# Antibody variants against a glutaredoxin family protein

The target is a glutaredoxin family protein from Actinomycetota: MASRVVFYTKPGCHLCDDARGLLDAWAVPYEVVESDPRYELRVPVVELDGAVIAEAPIDERALARELGVRRRNSV

The starting antibody Fv, numbered sequentially along each chain: VH: EVQLVESGGGLVQPGGSLRLSCAASGFTFDNSLIHWVRQAPGKGLEWVASIFTFDGRTSYADSVKGRFTISADTSKNTAYLQMNSLRAEDTAVYYCARQEPPTDLDEFRIYWGQGTLVTVSS VL: DIQMTQSPSSLSASVGDRVTITCRASQSISSILAWYQQKPGKAPKLLIYSASSLQSGVPSRFSGSRSGTDFTLTISSLQPEDFATYYCQQYLRFPYTFGQGTKVEIK

Here is the predicted structure of the unmutated complex.
Amino acid sequence: MASRVVFYTKPGCHLCDDARGLLDAWAVPYEVVESDPRYELRVPVVELDGAVIAEAPIDERALARELGVRRRNSV
Amino acid sequence: EVQLVESGGGLVQPGGSLRLSCAASGFTFDNSLIHWVRQAPGKGLEWVASIFTFDGRTSYADSVKGRFTISADTSKNTAYLQMNSLRAEDTAVYYCARQEPPTDLDEFRIYWGQGTLVTVSS
Amino acid sequence: DIQMTQSPSSLSASVGDRVTITCRASQSISSILAWYQQKPGKAPKLLIYSASSLQSGVPSRFSGSRSGTDFTLTISSLQPEDFATYYCQQYLRFPYTFGQGTKVEIK
């Protein structure tokens, strides 16, 4: 099963736009959820398989590390 | 190995249309960010359009919005650039680039084709 | 839109010289900047991603650095095969944008 990435955002969130740019820059597939009450004051929030792996302020290296932990099995 | 081959370039009159293709081989995943980048003769690189194959989301440079349409057919491992209402300023070598999600923290996975020439001239 | 101002537009240097090329972003792009090398008739080749990370297979004489919105590509000891045009590119926000390019000529 492919990993499930969910990106939580809200309208007018510049930090969210930057975090979304990171996901796009790495070509990571993700679902977008806007204005989720759980995270309204915490956005941007990134979940991987149901676990929060990053939230504001999002660090590029930390997020890349969380999303890049999986390696190809063979080369 | 991953290879990208652009095709469909050629000579076309202003106001005409062309459809470029970018065929991939060695492709092991459907999840990609595909770009078209162009370069006018003697000029720099200009990003044109992108598509995410996962959900079909697209983005376009202002210079081509409303005239160009990027699309992808993952069953054929091919991306397309439909170019309508062509102008002399669209004359360029058009490169296809394919970006995949990293498999390692310290890896950036992007592959480029060798380009196809589009000439828009009377 | 994010503008990338690249300088110089061209330079001439001797084999063995230290070469520095700069790019300035019109607004913060974090470290989401790439450096490309392009030789005549060829597709661009990625050298540096994330401002300072060296792409696999790229010689260690290439390095990148960031200070705020200023980014630098350095070639520590120029080699004959480094004759090319170099571009920076921000890839944080669409529309993605390139600098205007720096042509490096070997004396």

All structures and mutation effects here are inferred from computational predictions rather than measured.

## 1. Heavy 29 and 108

This variant puts leucine in place of heavy Phe29, which has no stable target contact, and methionine in place of heavy Phe108, which grazes target Ala25. Its predicted affinity, compared with that of the starting design, is about the same. Neither new residue engages the target, which probably explains the indifference. The start remains the working design.

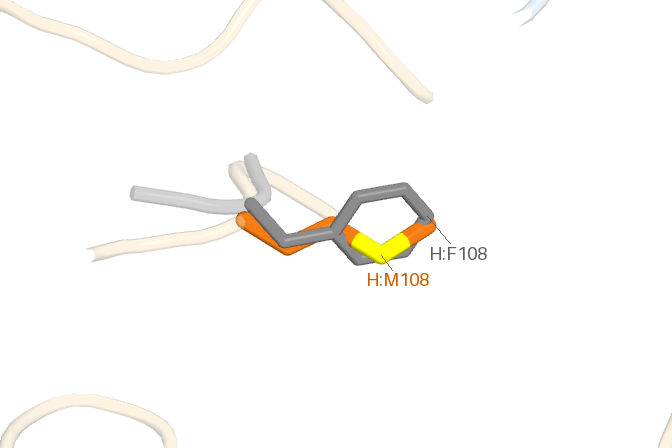
Methionine in place of heavy Phe108, old binder overlaid on the new pose, with old side chains gray, new ones orange and target residues blue in all close-ups, though none is near enough here. The close-ups each come from a single predicted structure, whose polar contacts are dashed; the text counts only contacts that most of the models share.

## 2. Light 50 and 92

Lysine goes in place of light Ser50, which brushes target Glu60, and threonine in place of light Leu92, which rests on target Asp18, Gly21 and Leu22. Predicted binding, given this pair, drops sharply, and both are discarded. No reliable pose emerges. Short, polar threonine may cover that helical patch poorly, though the lysine could also be responsible.

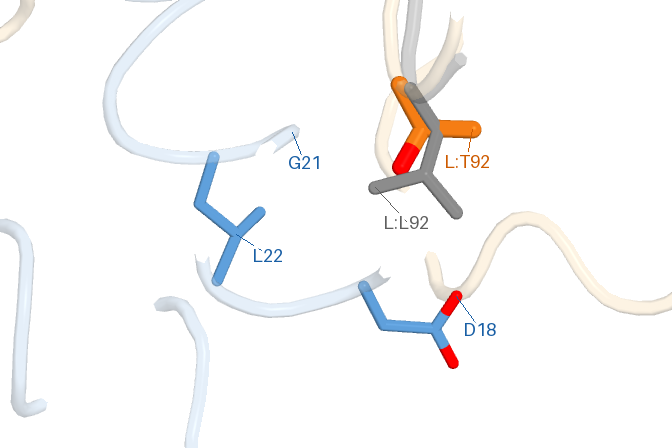
Threonine in place of light Leu92, overlaid on the earlier pose, with target Asp18, Gly21 and Leu22.

## 3. Heavy 57 and light 91

Asparagine comes in place of heavy Arg57, and phenylalanine in place of light Tyr91, which lies against target Ala25. The arginine, although near target Arg20, salt-bridges target Asp24 and both packs against and hydrogen-bonds to target Tyr30. Modelled binding deteriorates versus the working design, which stays. Phe91 keeps its contact while Asn57 only skims target Arg20, so the lost arginine interactions are the likelier cause.

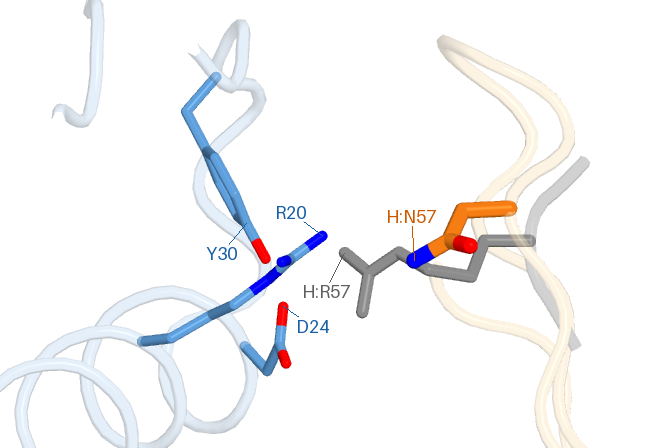
Asparagine in place of heavy Arg57, with target Arg20, Asp24 and Tyr30.

## 4. Light 91 and 92

Here phenylalanine in place of light Tyr91, over target Ala25, accompanies valine in place of light Leu92, over target Asp18, Gly21 and Leu22. The expected affinity is far lower, so neither is kept. The complex cannot be placed with confidence. Since Phe91 allowed a pose in variant 3, suspicion falls on valine, which, like threonine, is short and branches next to the backbone.

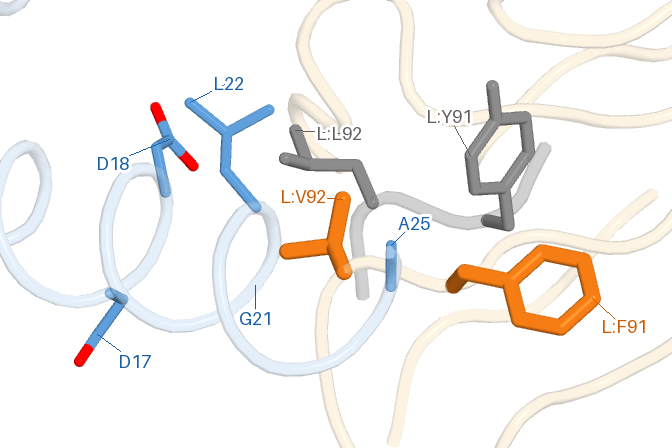
Valine in place of light Leu92 and phenylalanine in place of light Tyr91, with target Asp17, Asp18, Gly21, Leu22 and Ala25.

## 5. Heavy 102 and light 92

The mutations are methionine in place of heavy Pro102, which touches target Trp26 from CDR-H3, and phenylalanine in place of light Leu92, on the target's Asp18, Gly21 and Leu22 patch. Computed binding rises, and this becomes the working design.

Met102 packs against target Trp26 and Val69 and forms a backbone-to-backbone hydrogen bond with Trp26. Unlike proline, it has a backbone NH to donate. Phe92 retains leucine's partners, and its flat ring plausibly suits the opening left by target Gly21. Either mutation could be contributing.

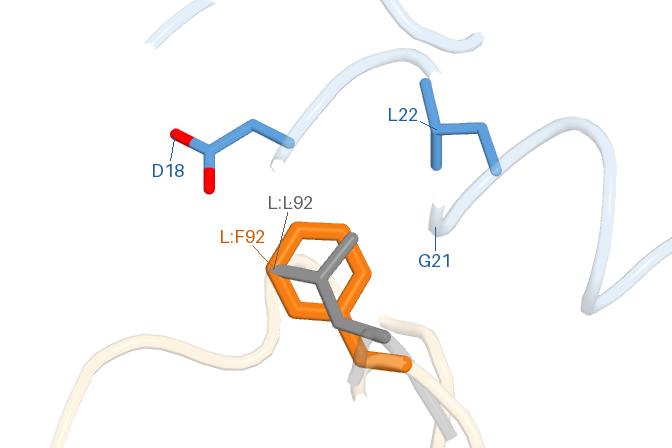
Phenylalanine in place of light Leu92, with target Asp18, Gly21 and Leu22.

## 6. Heavy 106, light 53 and 92

Phenylalanine goes in place of heavy Asp106 and threonine in place of light Ser53, residues that just reach target Arg70 and Arg71, respectively. Tyrosine goes in place of light Phe92, over target Asp18, Gly21 and Leu22. Predicted binding deteriorates greatly, and the working design stands.

Yet Phe106 meets target Ala64 and Gly68, and Tyr92 adds a hydrogen bond to the target Asp18 backbone. Thr53 has no lasting contact, and heavy Pro101 leaves target Ala27, but these changes hardly explain so large a fall.

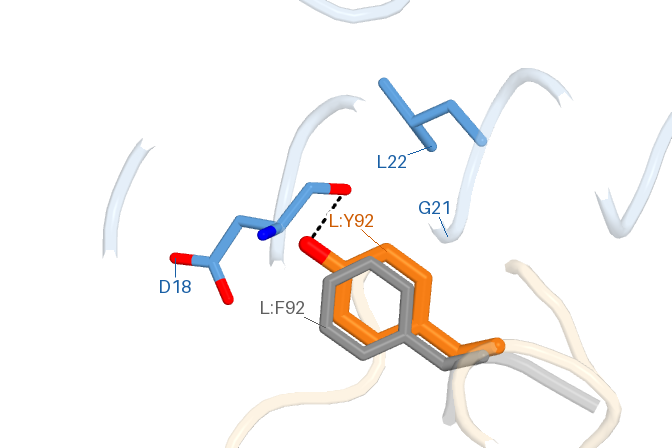
Tyrosine in place of light Phe92, with target Asp18, Gly21 and Leu22.

## 7. Heavy 33 and 54

This variant has phenylalanine in place of heavy Leu33, which contacts target Ala27, and tryptophan in place of heavy Phe54, which contacts target Pro29. Its predicted affinity is higher than the working design's, and both mutations carry forward. Phe33 spans target Asp24 and Ala27, while Trp54 covers target Pro29, Tyr30 and Glu31. The larger rings probably bury more of this loop and the neighboring helix end.

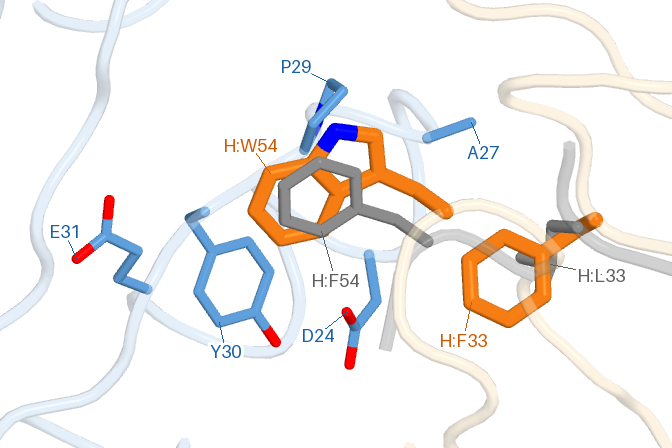
Tryptophan in place of heavy Phe54 and phenylalanine in place of heavy Leu33, with target Asp24, Ala27, Pro29, Tyr30 and Glu31.

## 8. Heavy 52 and 101

Threonine comes in place of heavy Phe52, which covers target Ala27, Val28 and Pro29, and serine in place of heavy Pro101, which touches target Ala27. Modelled binding stays roughly level, so neither is adopted. Thr52 loses contact, but Ser101 hydrogen-bonds to the target Ala27 backbone and heavy Trp54 shifts onto target Ala27 and Val28, perhaps compensating.

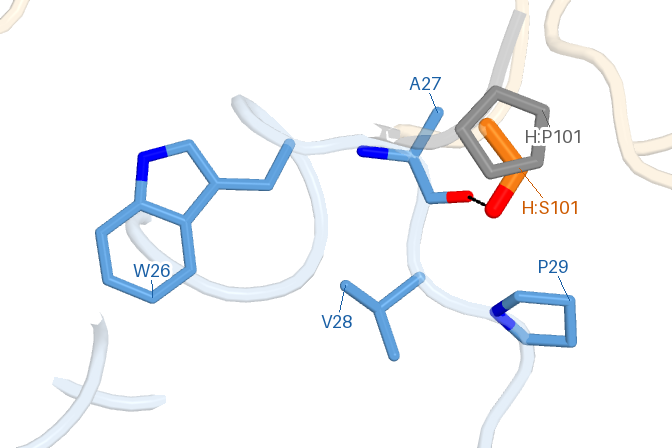
Serine in place of heavy Pro101, with target Trp26, Ala27, Val28 and Pro29.

## 9. Heavy 57 and 105, light 50

Histidine goes in place of heavy Arg57, partner of target Asp24 and Tyr30. Phenylalanine in place of heavy Leu105 and aspartate in place of light Ser50 alter residues that graze target Arg70 and Arg71, respectively. Computed binding weakens versus the working design, and all are dropped.

His57 keeps both partners but trades the salt bridge for a hydrogen bond. Phe105 has no steady partner, and light Ser31 loses its hydrogen bond to target Glu60. Asp50's new salt bridge with target Arg71 apparently cannot make up for this.

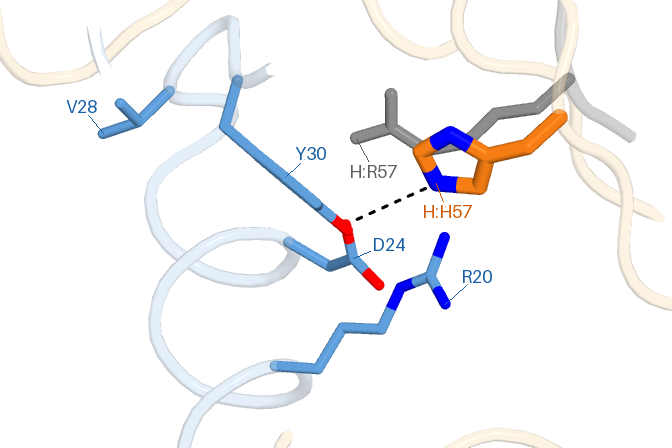
Histidine in place of heavy Arg57, with target Arg20, Asp24, Val28 and Tyr30.

## 10. Heavy 33, 52 and 101

The heavy chain takes leucine in place of Phe33, tyrosine in place of Phe52 and isoleucine in place of Pro101. All three old residues touch target Ala27, with Phe33 also on target Asp24, and Phe52 on target Val28 and Pro29. The expected affinity is about the same, leaving the working design unchanged.

Leu33 retains only target Ala27, while Ile101 reaches both Ala27 and Val28. Heavy Arg57 loses its salt bridge, but Tyr52 hydrogen-bonds to target Asp24 and may substitute for it.

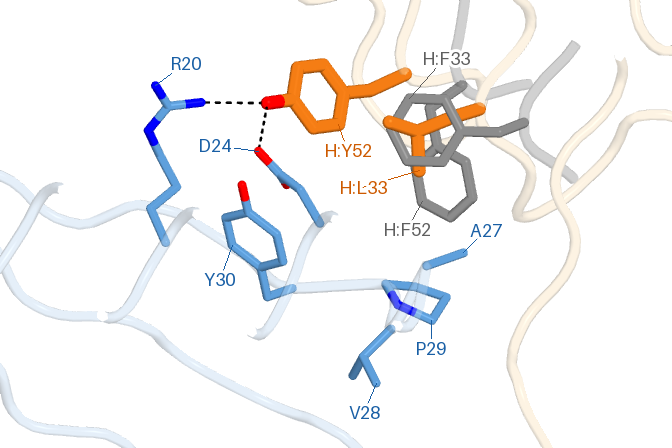
Tyrosine in place of heavy Phe52 and leucine in place of heavy Phe33, with target Arg20, Asp24 and Ala27 through Tyr30.

## 11. Heavy 54 and light 92

Two original residues return: phenylalanine in place of heavy Trp54, which covers target Pro29 through Glu31, and leucine in place of light Phe92, which covers target Asp18, Gly21 and Leu22. Predicted binding stays about level, and the working design is retained. Phe54 gives up target Glu31 and Leu92 gives up target Asp18, so those contacts look dispensable. This hints that heavy Met102 and Phe33 mattered more in the earlier gains.

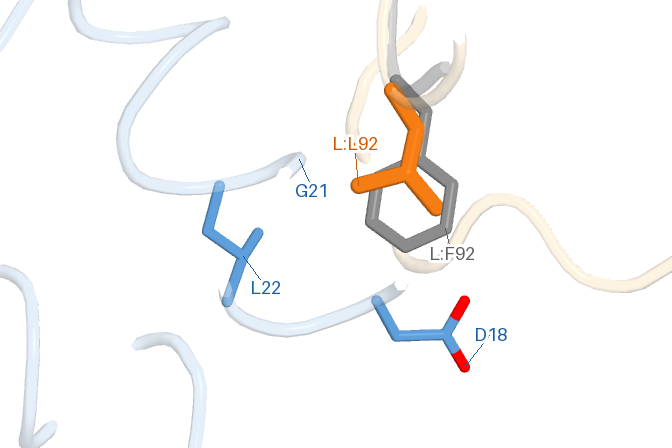
Leucine in place of light Phe92, with target Asp18, Gly21 and Leu22.

## 12. Heavy 101, light 49 and 56

Phenylalanine goes in place of heavy Pro101, beside target Ala27. Glutamine in place of light framework Tyr49 and aspartate in place of light Ser56 change two residues that brush target Arg72. Modelled binding deteriorates, so none is kept. Phe101 spreads across target Ala27 through Pro29, Gln49 loses touch and Asp56 remains marginal. Heavy Arg109 now sits near target Arg72, and that repulsion may contribute.

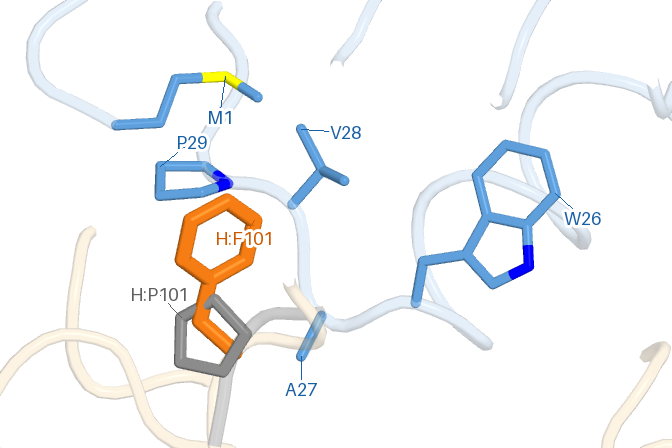
Phenylalanine in place of heavy Pro101, with target Met1 and Trp26 through Pro29.

## 13. Heavy 57, light 32 and 54

Isoleucine comes in place of heavy Arg57 (on target Asp24 and Tyr30), threonine in place of light Ile32 (on target Leu22), and serine in place of light Leu54 (skimming target Arg72 and Asn73). The predicted affinity is much lower, and the variant is set aside. No dependable pose results. Removing a salt bridge and a hydrophobic contact together plausibly loosens both chains' hold.

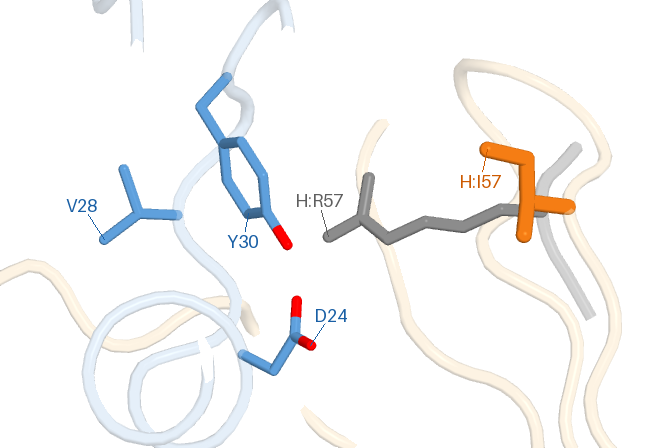
Isoleucine in place of heavy Arg57, overlaid on the earlier pose, with target Asp24, Val28 and Tyr30.

## 14. Heavy 54 and 107, light 29

Phenylalanine goes in place of heavy Trp54, over target Pro29 through Glu31. Tyrosine in place of heavy Glu107 and valine in place of light Ile29 change residues without stable target contacts. Computed binding rises, making this the working design.

Tyr107 packs against target Ala64, and heavy Met102 gains target Val28 and Ala64. Phe54 keeps target Pro29 and Tyr30, while Val29 stays out of contact. Tighter CDR-H3 packing is the likely benefit, though tyrosine is never tested alone.

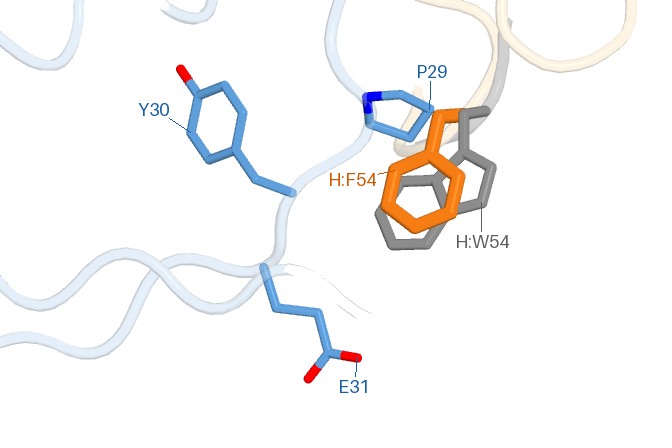
Phenylalanine in place of heavy Trp54, with target Pro29, Tyr30 and Glu31.

## 15. Heavy 101 and light 94

This variant has tyrosine in place of heavy Pro101, now on target Pro29, and methionine in place of light Phe94, which grazes target Asp24. Predicted binding deteriorates steeply versus the working design, which stays. Tyr101 covers target Ala27 through Pro29, and Met94 makes no steady contact. Heavy Met102 loses target Val28, and heavy Asp104 loses packing with target Gly68 and Arg72, suggesting a displaced CDR-H3.

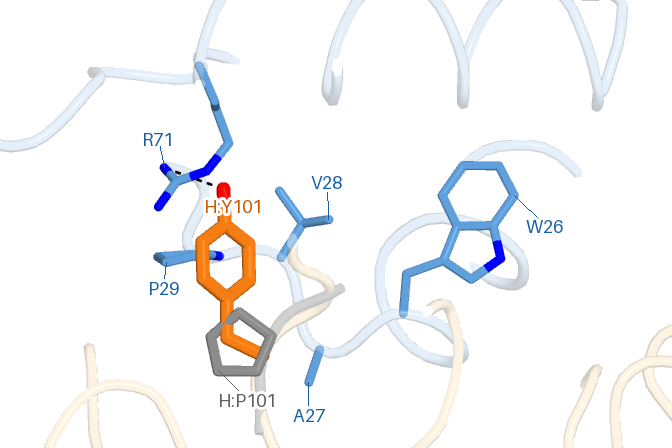
Tyrosine in place of heavy Pro101, with target Trp26 through Pro29 and Arg71.

## 16. Heavy 52 and light 92

Tyrosine comes in place of heavy Phe52, over target Ala27 through Pro29, and isoleucine in place of light Phe92, over target Asp18, Gly21 and Leu22. The expected affinity is lower, and neither carries forward.

Tyr52 adds a hydrogen bond to the target Ala27 backbone, but heavy Arg57 stops packing against target Tyr30. Ile92 misses target Asp18, as leucine did without apparent cost in variant 11, so its branching beside the backbone may matter more.

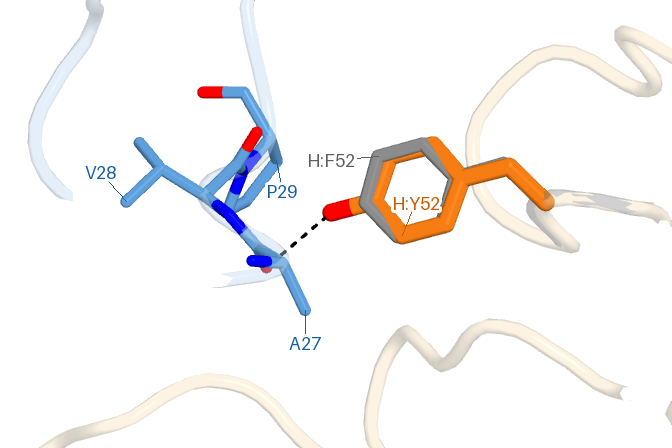
Tyrosine in place of heavy Phe52, with target Ala27, Val28 and Pro29.

## 17. Heavy 101 and light 94

Leucine goes in place of heavy Pro101, which touches target Pro29, and isoleucine in place of light Phe94, at the edge of target Asp24. Modelled binding drops heavily, and both are discarded.

Leu101 meets target Ala27 and Val28, Ile94 has no stable partner, and heavy Met102 loses target Val28 and Ala64. Proline may hold CDR-H3 in shape here. However, serine and isoleucine were tolerated at heavy 101 earlier, and both steep falls also remove light Phe94.

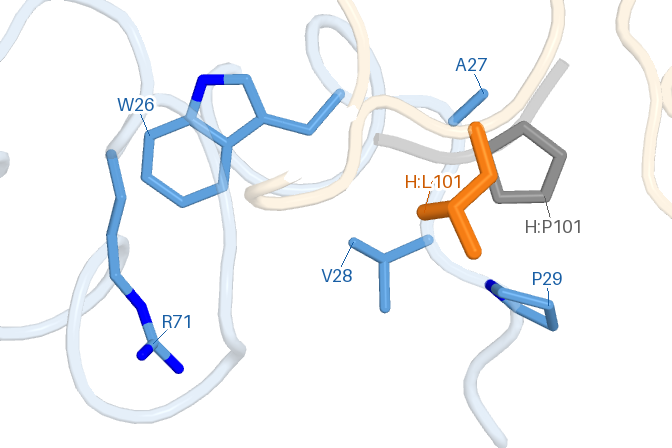
Leucine in place of heavy Pro101, with target Trp26 through Pro29 and Arg71.

## What this target wants

The best design is variant 14: VH: EVQLVESGGGLVQPGGSLRLSCAASGFTFDNSFIHWVRQAPGKGLEWVASIFTFDGRTSYADSVKGRFTISADTSKNTAYLQMNSLRAEDTAVYYCARQEPMTDLDYFRIYWGQGTLVTVSS VL: DIQMTQSPSSLSASVGDRVTITCRASQSVSSILAWYQQKPGKAPKLLIYSASSLQSGVPSRFSGSRSGTDFTLTISSLQPEDFATYYCQQYFRFPYTFGQGTKVEIK

It differs from the start by heavy Phe33, Met102 and Tyr107 and light Val29 and Phe92. It is predicted to bind far better, with a confidently modelled interface.

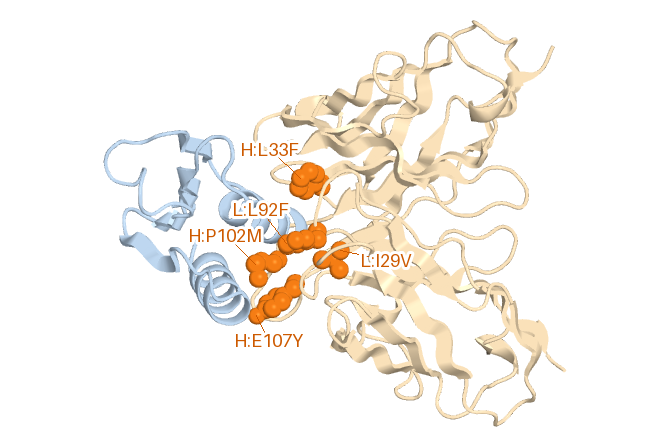
The final complex, with the target pale blue, the binder pale orange and side chains that differ from the start as orange spheres.

The predictions favor aromatic rings at heavy 33, 52 and 54 over the target's Asp24 and Ala27 through Tyr30, although heavy 52 can vary when neighbors compensate. Target Asp24 suits a polar partner, preferably heavy Arg57. In CDR-H3, they favor methionine at 102, with its backbone hydrogen bond to target Trp26, and tyrosine at 107 against target Ala64. Heavy Asp104 adds a salt bridge to target Arg72.

On the light chain, they favor phenylalanine or leucine at 92 over target Gly21 and Leu22, supported by Ile32 on target Leu22 and Tyr91 on target Ala25. Light Arg93 pairs with target Asp18, and light Ser30 and Ser31 hydrogen-bond to target Glu60.

The predictions argue against threonine, valine, isoleucine or tyrosine at light 92, replacing heavy Arg57, aromatics at heavy 101, and changing heavy Pro101 and light Phe94 together. Since every variant combines mutations, these preferences are inferences, and extra contacts alone do not guarantee better predicted binding.